# An antibody Fv against a UPF0058 family protein

The starting design was an antibody Fv modelled against a largely helical surface of a UPF0058 family protein from Halapricum hydrolyticum, with loops from both the heavy and light chains in contact. Every structure and binding outcome described here came from computation, not experiment. Residues are numbered sequentially along each chain.

Target: MKHQELLHIHALLFKVSAYIKREDTSHADIFARYESQPTRPHHVHRGKDAHRTAITHLLCGCSRAIRAFHQHTQTASPGTTPS

Starting design: VH: QVQLVQSGAEVKKPGASVKVSCKASGYTFTYGNIHWVRQAPGQGLEWMGWINLEDGETNFAQIFQGRVTLTRDTSISTAYMDLNRLKSDDTAVYYCARLEVEEEDGETKLSDVWGAGTTVTVSS VL: DIQMTQSPSSLSASVGDRVTITCQASQDIGDMLNWYQQQPGKAPKLLIYDASKLATGVPSRFSGSGSGTDFTFTISSLQPEDIGTYYCQQDYKRYTFGGGTKLEIK

The two are predicted to dock like this:
Amino acid sequence: MKHQELLHIHALLFKVSAYIKREDTSHADIFARYESQPTRPHHVHRGKDAHRTAITHLLCGCSRAIRAFHQHTQTASPGTTPS
Amino acid sequence: QVQLVQSGAEVKKPGASVKVSCKASGYTFTYGNIHWVRQAPGQGLEWMGWINLEDGETNFAQIFQGRVTLTRDTSISTAYMDLNRLKSDDTAVYYCARLEVEEEDGETKLSDVWGAGTTVTVSS
Amino acid sequence: DIQMTQSPSSLSASVGDRVTITCQASQDIGDMLNWYQQQPGKAPKLLIYDASKLATGVPSRFSGSGSGTDFTFTISSLQPEDIGTYYCQQDYKRYTFGGGTKLEIK
């Protein structure tokens, strides 16, 4: 994958993570692994491997958020609308 | 390696405050979260909260909300935990810790780094 | 707000024994369960993350399994240096440690 394509994917997933964190503050810790490494979308001079690692952690956090949503909708009380 | 060096033991009276420091040595202190965990004598581990070193965002255990303040000074690679309105049951060892993310053979692996702990004794 | 119930609270075993510790979450936490070791007089150390993955430098005699609410930690062949207290910890919503399991060597 080209470096520029990785930068775009990283920036997109970072924005998705910001949306998820804003909508469910109780899950702020699901991106802890992303936050525990130094590479951010604007670090355009960092190599492909650094951006791939960052992207992988963003994807992991997104998958955990989706799992939490599915479990909430399966166990929610009647009359509670899932968000 | 990274080491987290904590401030020395404290003896406080009920109603006082304490400020514990956690300094990173040998590495930059510009990203990740610093966690604070305490352990009362003979008791288990109790998570208190974290602070994000990049933007200063915090998150706290519900029982500590309003009593704990977490701050950081990136220019000296130091995080601080401030606990106010101390009671005798706040007597504990207070640890700082961080998660480390490593890459090995295309695999992500985790490890952690802990300070040695700071003993805080609250008594009259 | 997630409660972690860990058992047993203590156990005693001989070198070479298989040791099993369990942890139960008050709600489904997926695989978001970690295991820590605290040796006497030392800070805790991460052993297992994501229920079953070994942290860096952790010997293969340590393992973990489970998902949802029921989790198991196993030492396949106990060594003298494994003495200490073991904690499970969820990271699904905030952080909660289990009560700990004190492991002693006979």

Heavy Y31 lay against target S36, Q37 and P38, while heavy G32 formed a backbone hydrogen bond with target E35. The third heavy loop extended over target R33, S36, T53 and H57. The light chain gathered aspartates around target R64, with light D50 also reaching target R33. Each trial applied one edit to the best design so far, termed the incumbent.

## The heavy-chain loops

Trial 1 changed Y to Q at heavy position 31, where the tyrosine rested on target S36, Q37 and P38. With glutamine in place, the target was predicted to be engaged far worse than by the incumbent. The variant could not be placed reliably, so its contacts were unknown. A flexible, polar amide was probably a poor substitute for the broad ring.

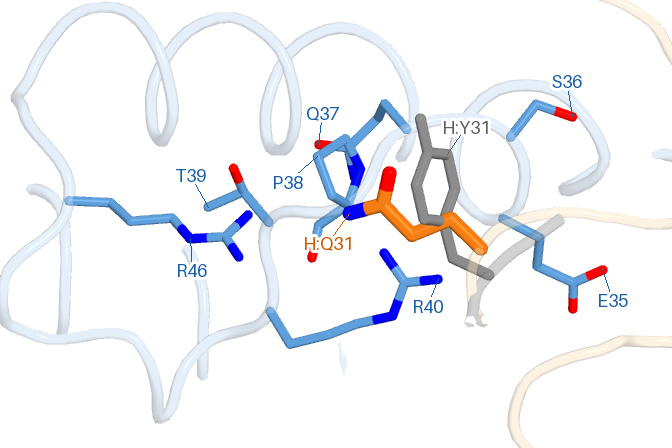
Heavy Y31 (gray) to Q (orange), with the variant laid onto the earlier pose and target E35 through R40 and R46 in blue. Dashes in these pictures mark polar contacts in a single prediction; the text counts only contacts that most of the models share.

Trial 2 changed E to G at heavy position 57, which only grazed target K21. The variant was expected to bind much like the incumbent and was not kept. Glycine made no persistent contact, suggesting that the marginal approach to the lysine had contributed little.

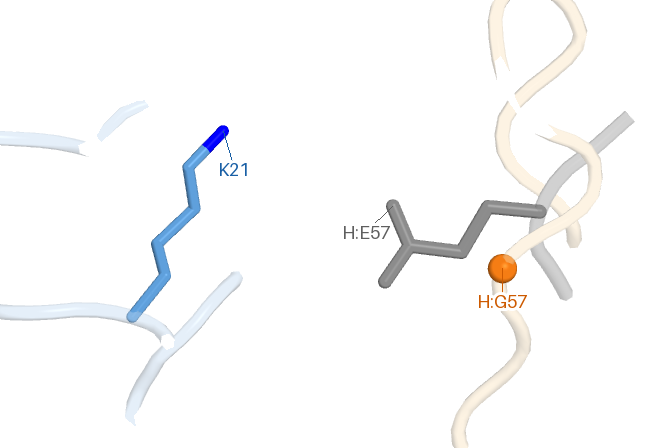
Heavy E57 to G, beside target K21.

Trial 3 changed L to K at heavy position 110, which sat against target R33. The modelled complex seemed far more loosely bound, and no dependable pose emerged. Leucine can cover the hydrocarbon stem of an arginine, whereas lysine probably brought an unwelcome positive charge beside it.

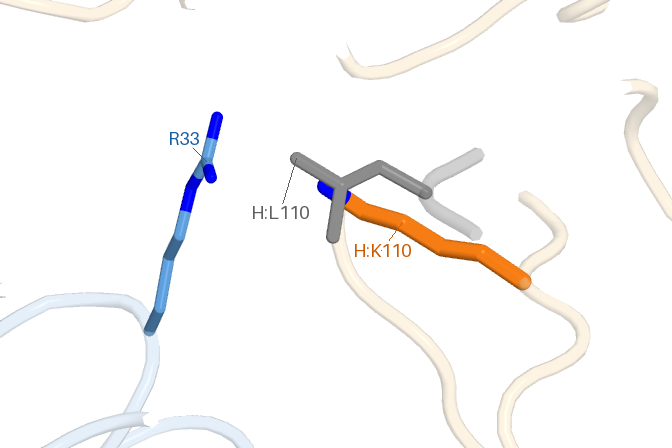
Heavy L110 to K, beside target R33.

Trial 4 changed D to V at heavy position 112, which had no lasting contact with the target. The variant was predicted to bind better and became the incumbent. Valine also stayed clear of the target, but heavy W50 now met target A28, heavy L99 met target A32, and heavy N59 hydrogen-bonded to the backbone of target T25. The benefit was presumably indirect, perhaps a shift in how the loops were seated.

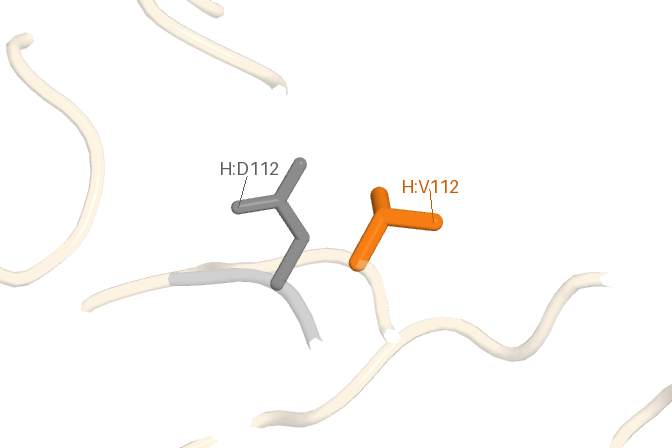
Heavy D112 to V, with no target residue near enough to draw.

## The light-chain edge at target R67

Trial 5 changed D to N at light position 28, which in the incumbent formed a salt bridge with target R67 and hydrogen-bonded to target Q71 while resting against it. Computed binding stayed essentially flat, and the aspartate was retained. Asparagine still touched Q71 but lost the polar interactions, and contacts from heavy W50 and light K93 also lapsed. This salt bridge therefore appeared dispensable.

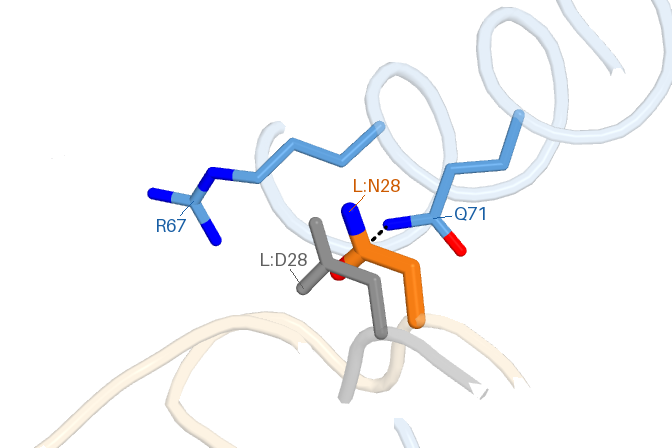
Light D28 to N, with target R67 and Q71.

Trial 6 changed G to D at light position 30, where glycine scarcely reached target R67. In this variant the predicted interaction was strengthened, and the edit was carried forward. The aspartate formed a salt bridge with R67, and light R94 gained a backbone hydrogen bond to target D29, although some heavy-chain contacts were lost. The gain may have come from placing a side chain against the arginine or from restraining a flexible loop, and need not have depended on charge.

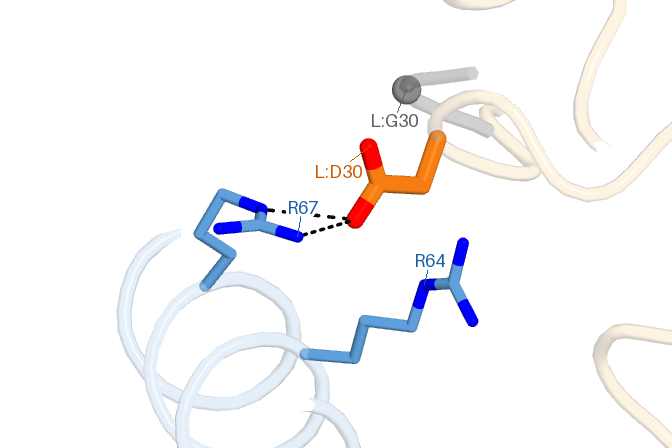
Light G30 to D, with target R64 and R67.

## The first and third loops of each chain

Trial 7 changed Y to A at heavy position 31, removing the ring that covered target S36, Q37 and P38. Predicted engagement was far poorer than with the incumbent. Alanine only brushed target E35, Q37 and R40, and heavy V101 lost its contact with target S36. A methyl group was evidently too small for this surface, and new contacts from heavy L99 and light Y92 did not compensate.

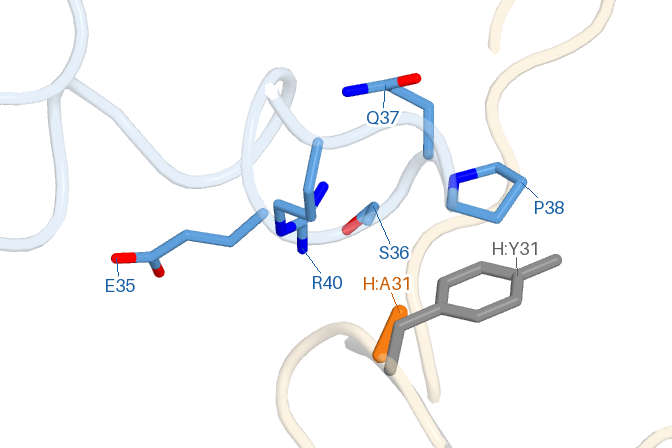
Heavy Y31 to A, with target E35 through P38 and R40.

Trial 8 changed R to S at light position 94, which made a backbone hydrogen bond to target D29. The Fv ended up a weaker predicted binder, so arginine stayed. Serine preserved the same bond, leaving the decline unexplained by the contacts.

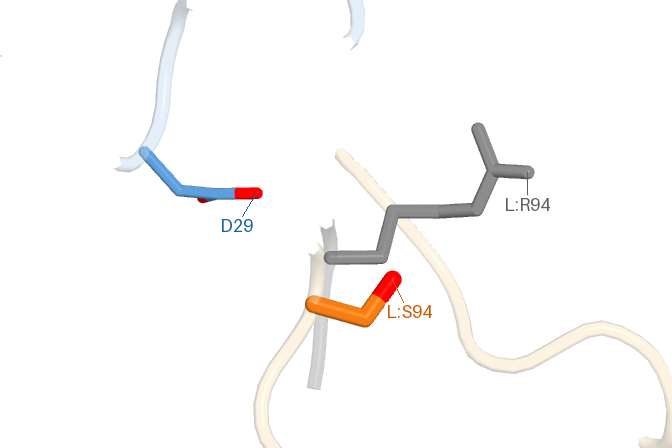
Light R94 to S, beside target D29.

Trial 9 changed E to Y at heavy position 107, a residue without stable target contact. The modelled complex seemed about as tightly bound, and the incumbent stood. Tyrosine found no partner either, so its added surface apparently went unused.

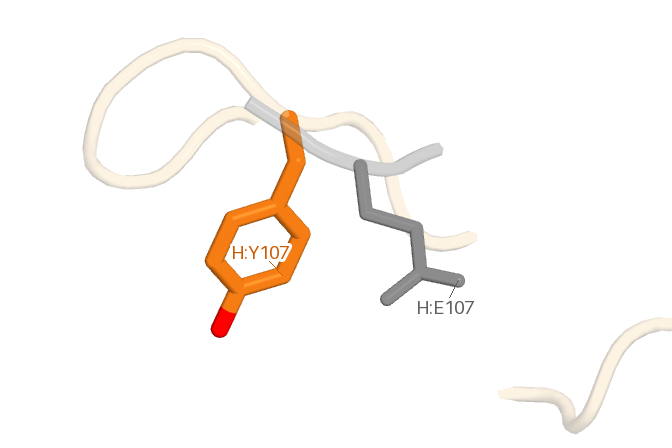
Heavy E107 to Y, with no target residue within drawing range.

Trial 10 changed D to L at light position 30, replacing the aspartate paired with target R67. The variant was expected to bind about equally well and was not adopted. Leucine lay against target R64 and R67, while light Y92 gained contact with target A68. Nonpolar contact with the arginines could apparently stand in for the salt bridge, suggesting that occupying this position mattered more than its charge.

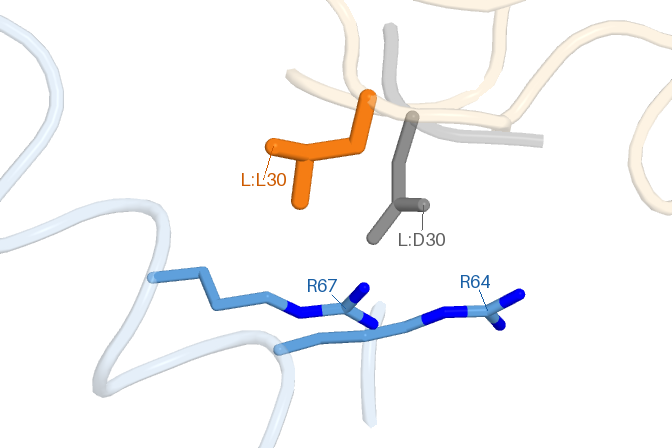
Light D30 to L, with target R64 and R67.

Trial 11 changed D to A at light position 91. This aspartate had paired with target R64 in the starting design, but in the incumbent it merely skirted target D29. Predicted binding went up, and the variant became the incumbent. Alanine likewise only skirted D29, while light K53 moved near the similarly charged target R33. No new attraction explained the gain, although removing a carboxylate near an acidic target residue may have eased repulsion or the cost of shedding water.

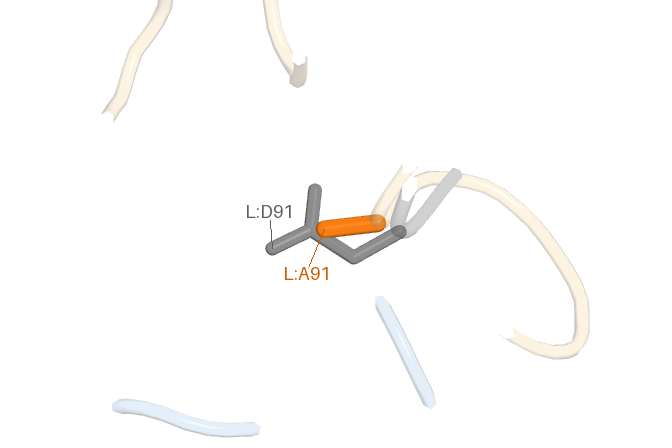
Light D91 to A, with no target residue close enough to show.

## Around target S36 and the arginines R33 and R64

Trial 12 changed G to P at heavy position 32, whose backbone was hydrogen-bonded to that of target E35. The computed interaction was greatly weakened. Proline touched target S36, but the hydrogen bond disappeared, as did the contacts of heavy Y31 with target S36, Q37 and P38. Proline lacks an amide hydrogen and restricts backbone geometry, so it probably both broke the bond and displaced the neighbouring tyrosine.

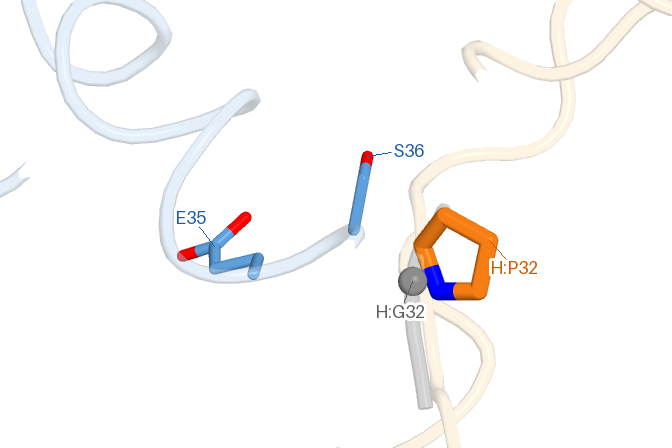
Heavy G32 to P, with target E35 and S36.

Trial 13 changed D to L at light position 50, which formed salt bridges with target R33 and R64. With leucine there, the target was predicted to be held far less well than by the incumbent. Leucine leaned on R33 but could not balance its charge, and a new bridge from light D30 to target R64 did not rescue the design. Unlike light position 30, this site seemed to need the carboxylate.

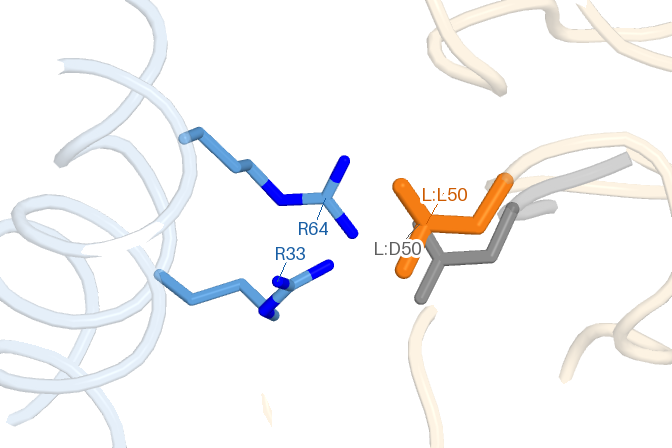
Light D50 to L, with target R33 and R64.

Trial 14 changed Y to R at heavy position 31, the residue spanning target S36, Q37 and P38. The result was a much weaker predicted binder. Arginine made only glancing contact with target E35, Q37, P38 and R40. Length alone apparently could not replace the ring, and the positive charge of R40 may have added repulsion.

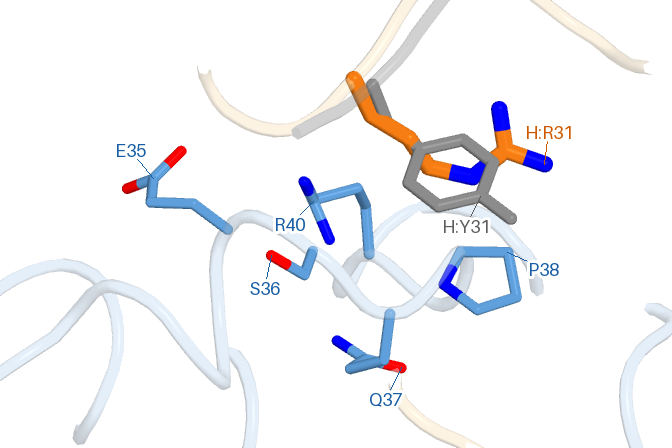
Heavy Y31 to R, with target E35 through P38 and R40.

Trial 15 changed M to F at light position 32, which nestled against target I30 and R64. The modelled complex seemed much more loosely bound. Phenylalanine kept contact with R64 but lost I30, while heavy N33 gained a hydrogen bond to target E35. The flexible methionine probably reached into a space that a rigid ring could not fit.

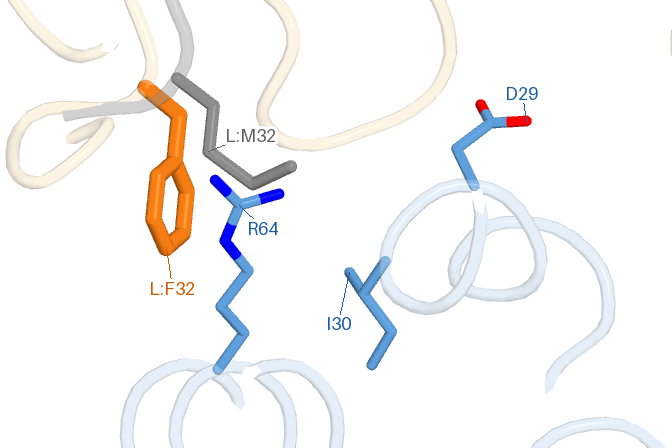
Light M32 to F, with target D29, I30 and R64.

## The third and first heavy-chain loops

Trial 16 changed K to R at heavy position 109, which did not consistently touch the target. The Fv was predicted to bind about equally well, and lysine was kept. Arginine also remained unengaged, as seemed reasonable for a conservative exchange outside the contact surface.

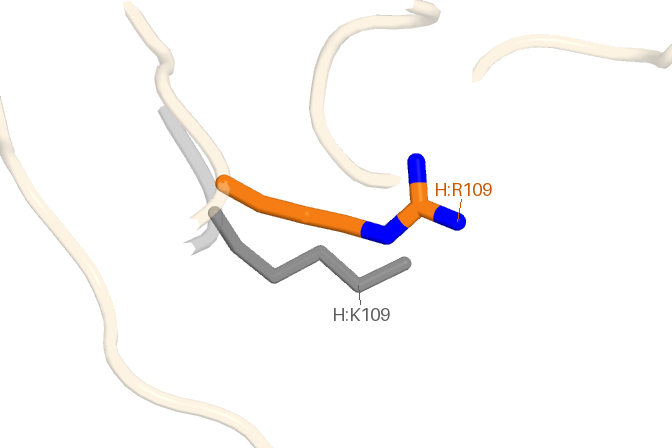
Heavy K109 to R, with no target residue near enough to draw.

Trial 17 changed Y to M at heavy position 31, again replacing the ring over target S36, Q37 and P38. Predicted binding went down, and tyrosine remained. Methionine held S36 and Q37 but lost P38. Partial coverage by a sizeable nonpolar side chain may explain why the penalty was milder than for glutamine, alanine or arginine.

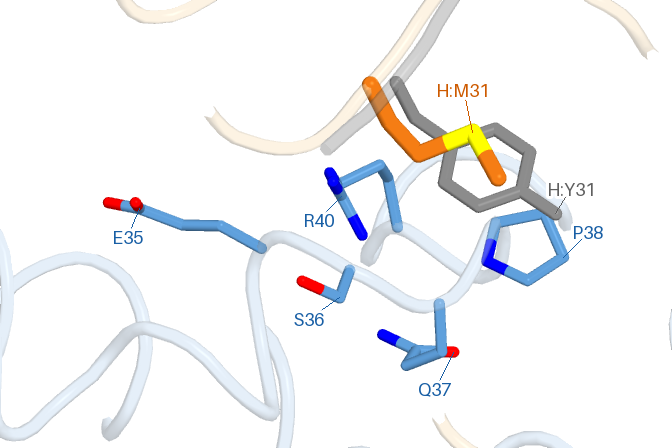
Heavy Y31 to M, with target E35 through P38 and R40.

Trial 18 changed E to V at heavy position 100, which had no regular partner on the target. The computed interaction was largely preserved, leaving the incumbent in place. Valine made no lasting contact either. A similar exchange of acid for valine had helped at heavy position 112, so that benefit was probably specific to its location.

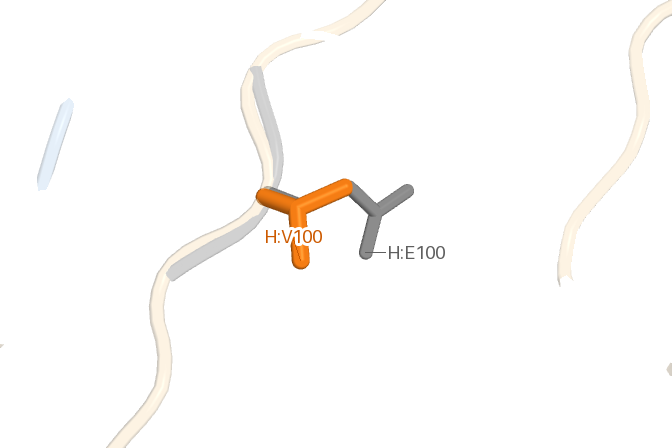
Heavy E100 to V, with no target residue within drawing range.

## The interface as a whole

The best design combined D to V at heavy position 112, G to D at light position 30 and D to A at light position 91. It was predicted to bind far better than the starting design, and its interface was modelled with confidence.

Final design: VH: QVQLVQSGAEVKKPGASVKVSCKASGYTFTYGNIHWVRQAPGQGLEWMGWINLEDGETNFAQIFQGRVTLTRDTSISTAYMDLNRLKSDDTAVYYCARLEVEEEDGETKLSVVWGAGTTVTVSS VL: DIQMTQSPSSLSASVGDRVTITCQASQDIDDMLNWYQQQPGKAPKLLIYDASKLATGVPSRFSGSGSGTDFTFTISSLQPEDIGTYYCQQAYKRYTFGGGTKLEIK

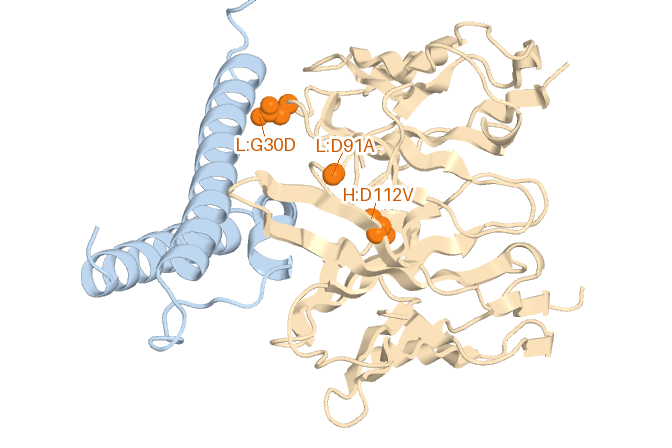
The final complex, with the target pale blue, the binder pale orange and side chains that differ from the start as orange spheres.

On the heavy chain, the predictions favored tyrosine at position 31 across target S36 to P38, glycine at 32 for backbone pairing with target E35, and nonpolar leucine at 110 against target R33. On the light chain, they favored an acid at position 50 to pair with target R33 and R64, flexible methionine at 32 reaching target I30, and a side chain at 30, either aspartate or leucine, against target R67. Valine at heavy 112 and alanine at light 91 were preferred to aspartates that lacked a firm target partner.

The edits to avoid, by the same predictions, were replacing the heavy Y31 ring, introducing proline at heavy 32 or lysine at heavy 110, removing the charge at light 50, placing phenylalanine at light 32, and shortening light R94 to serine.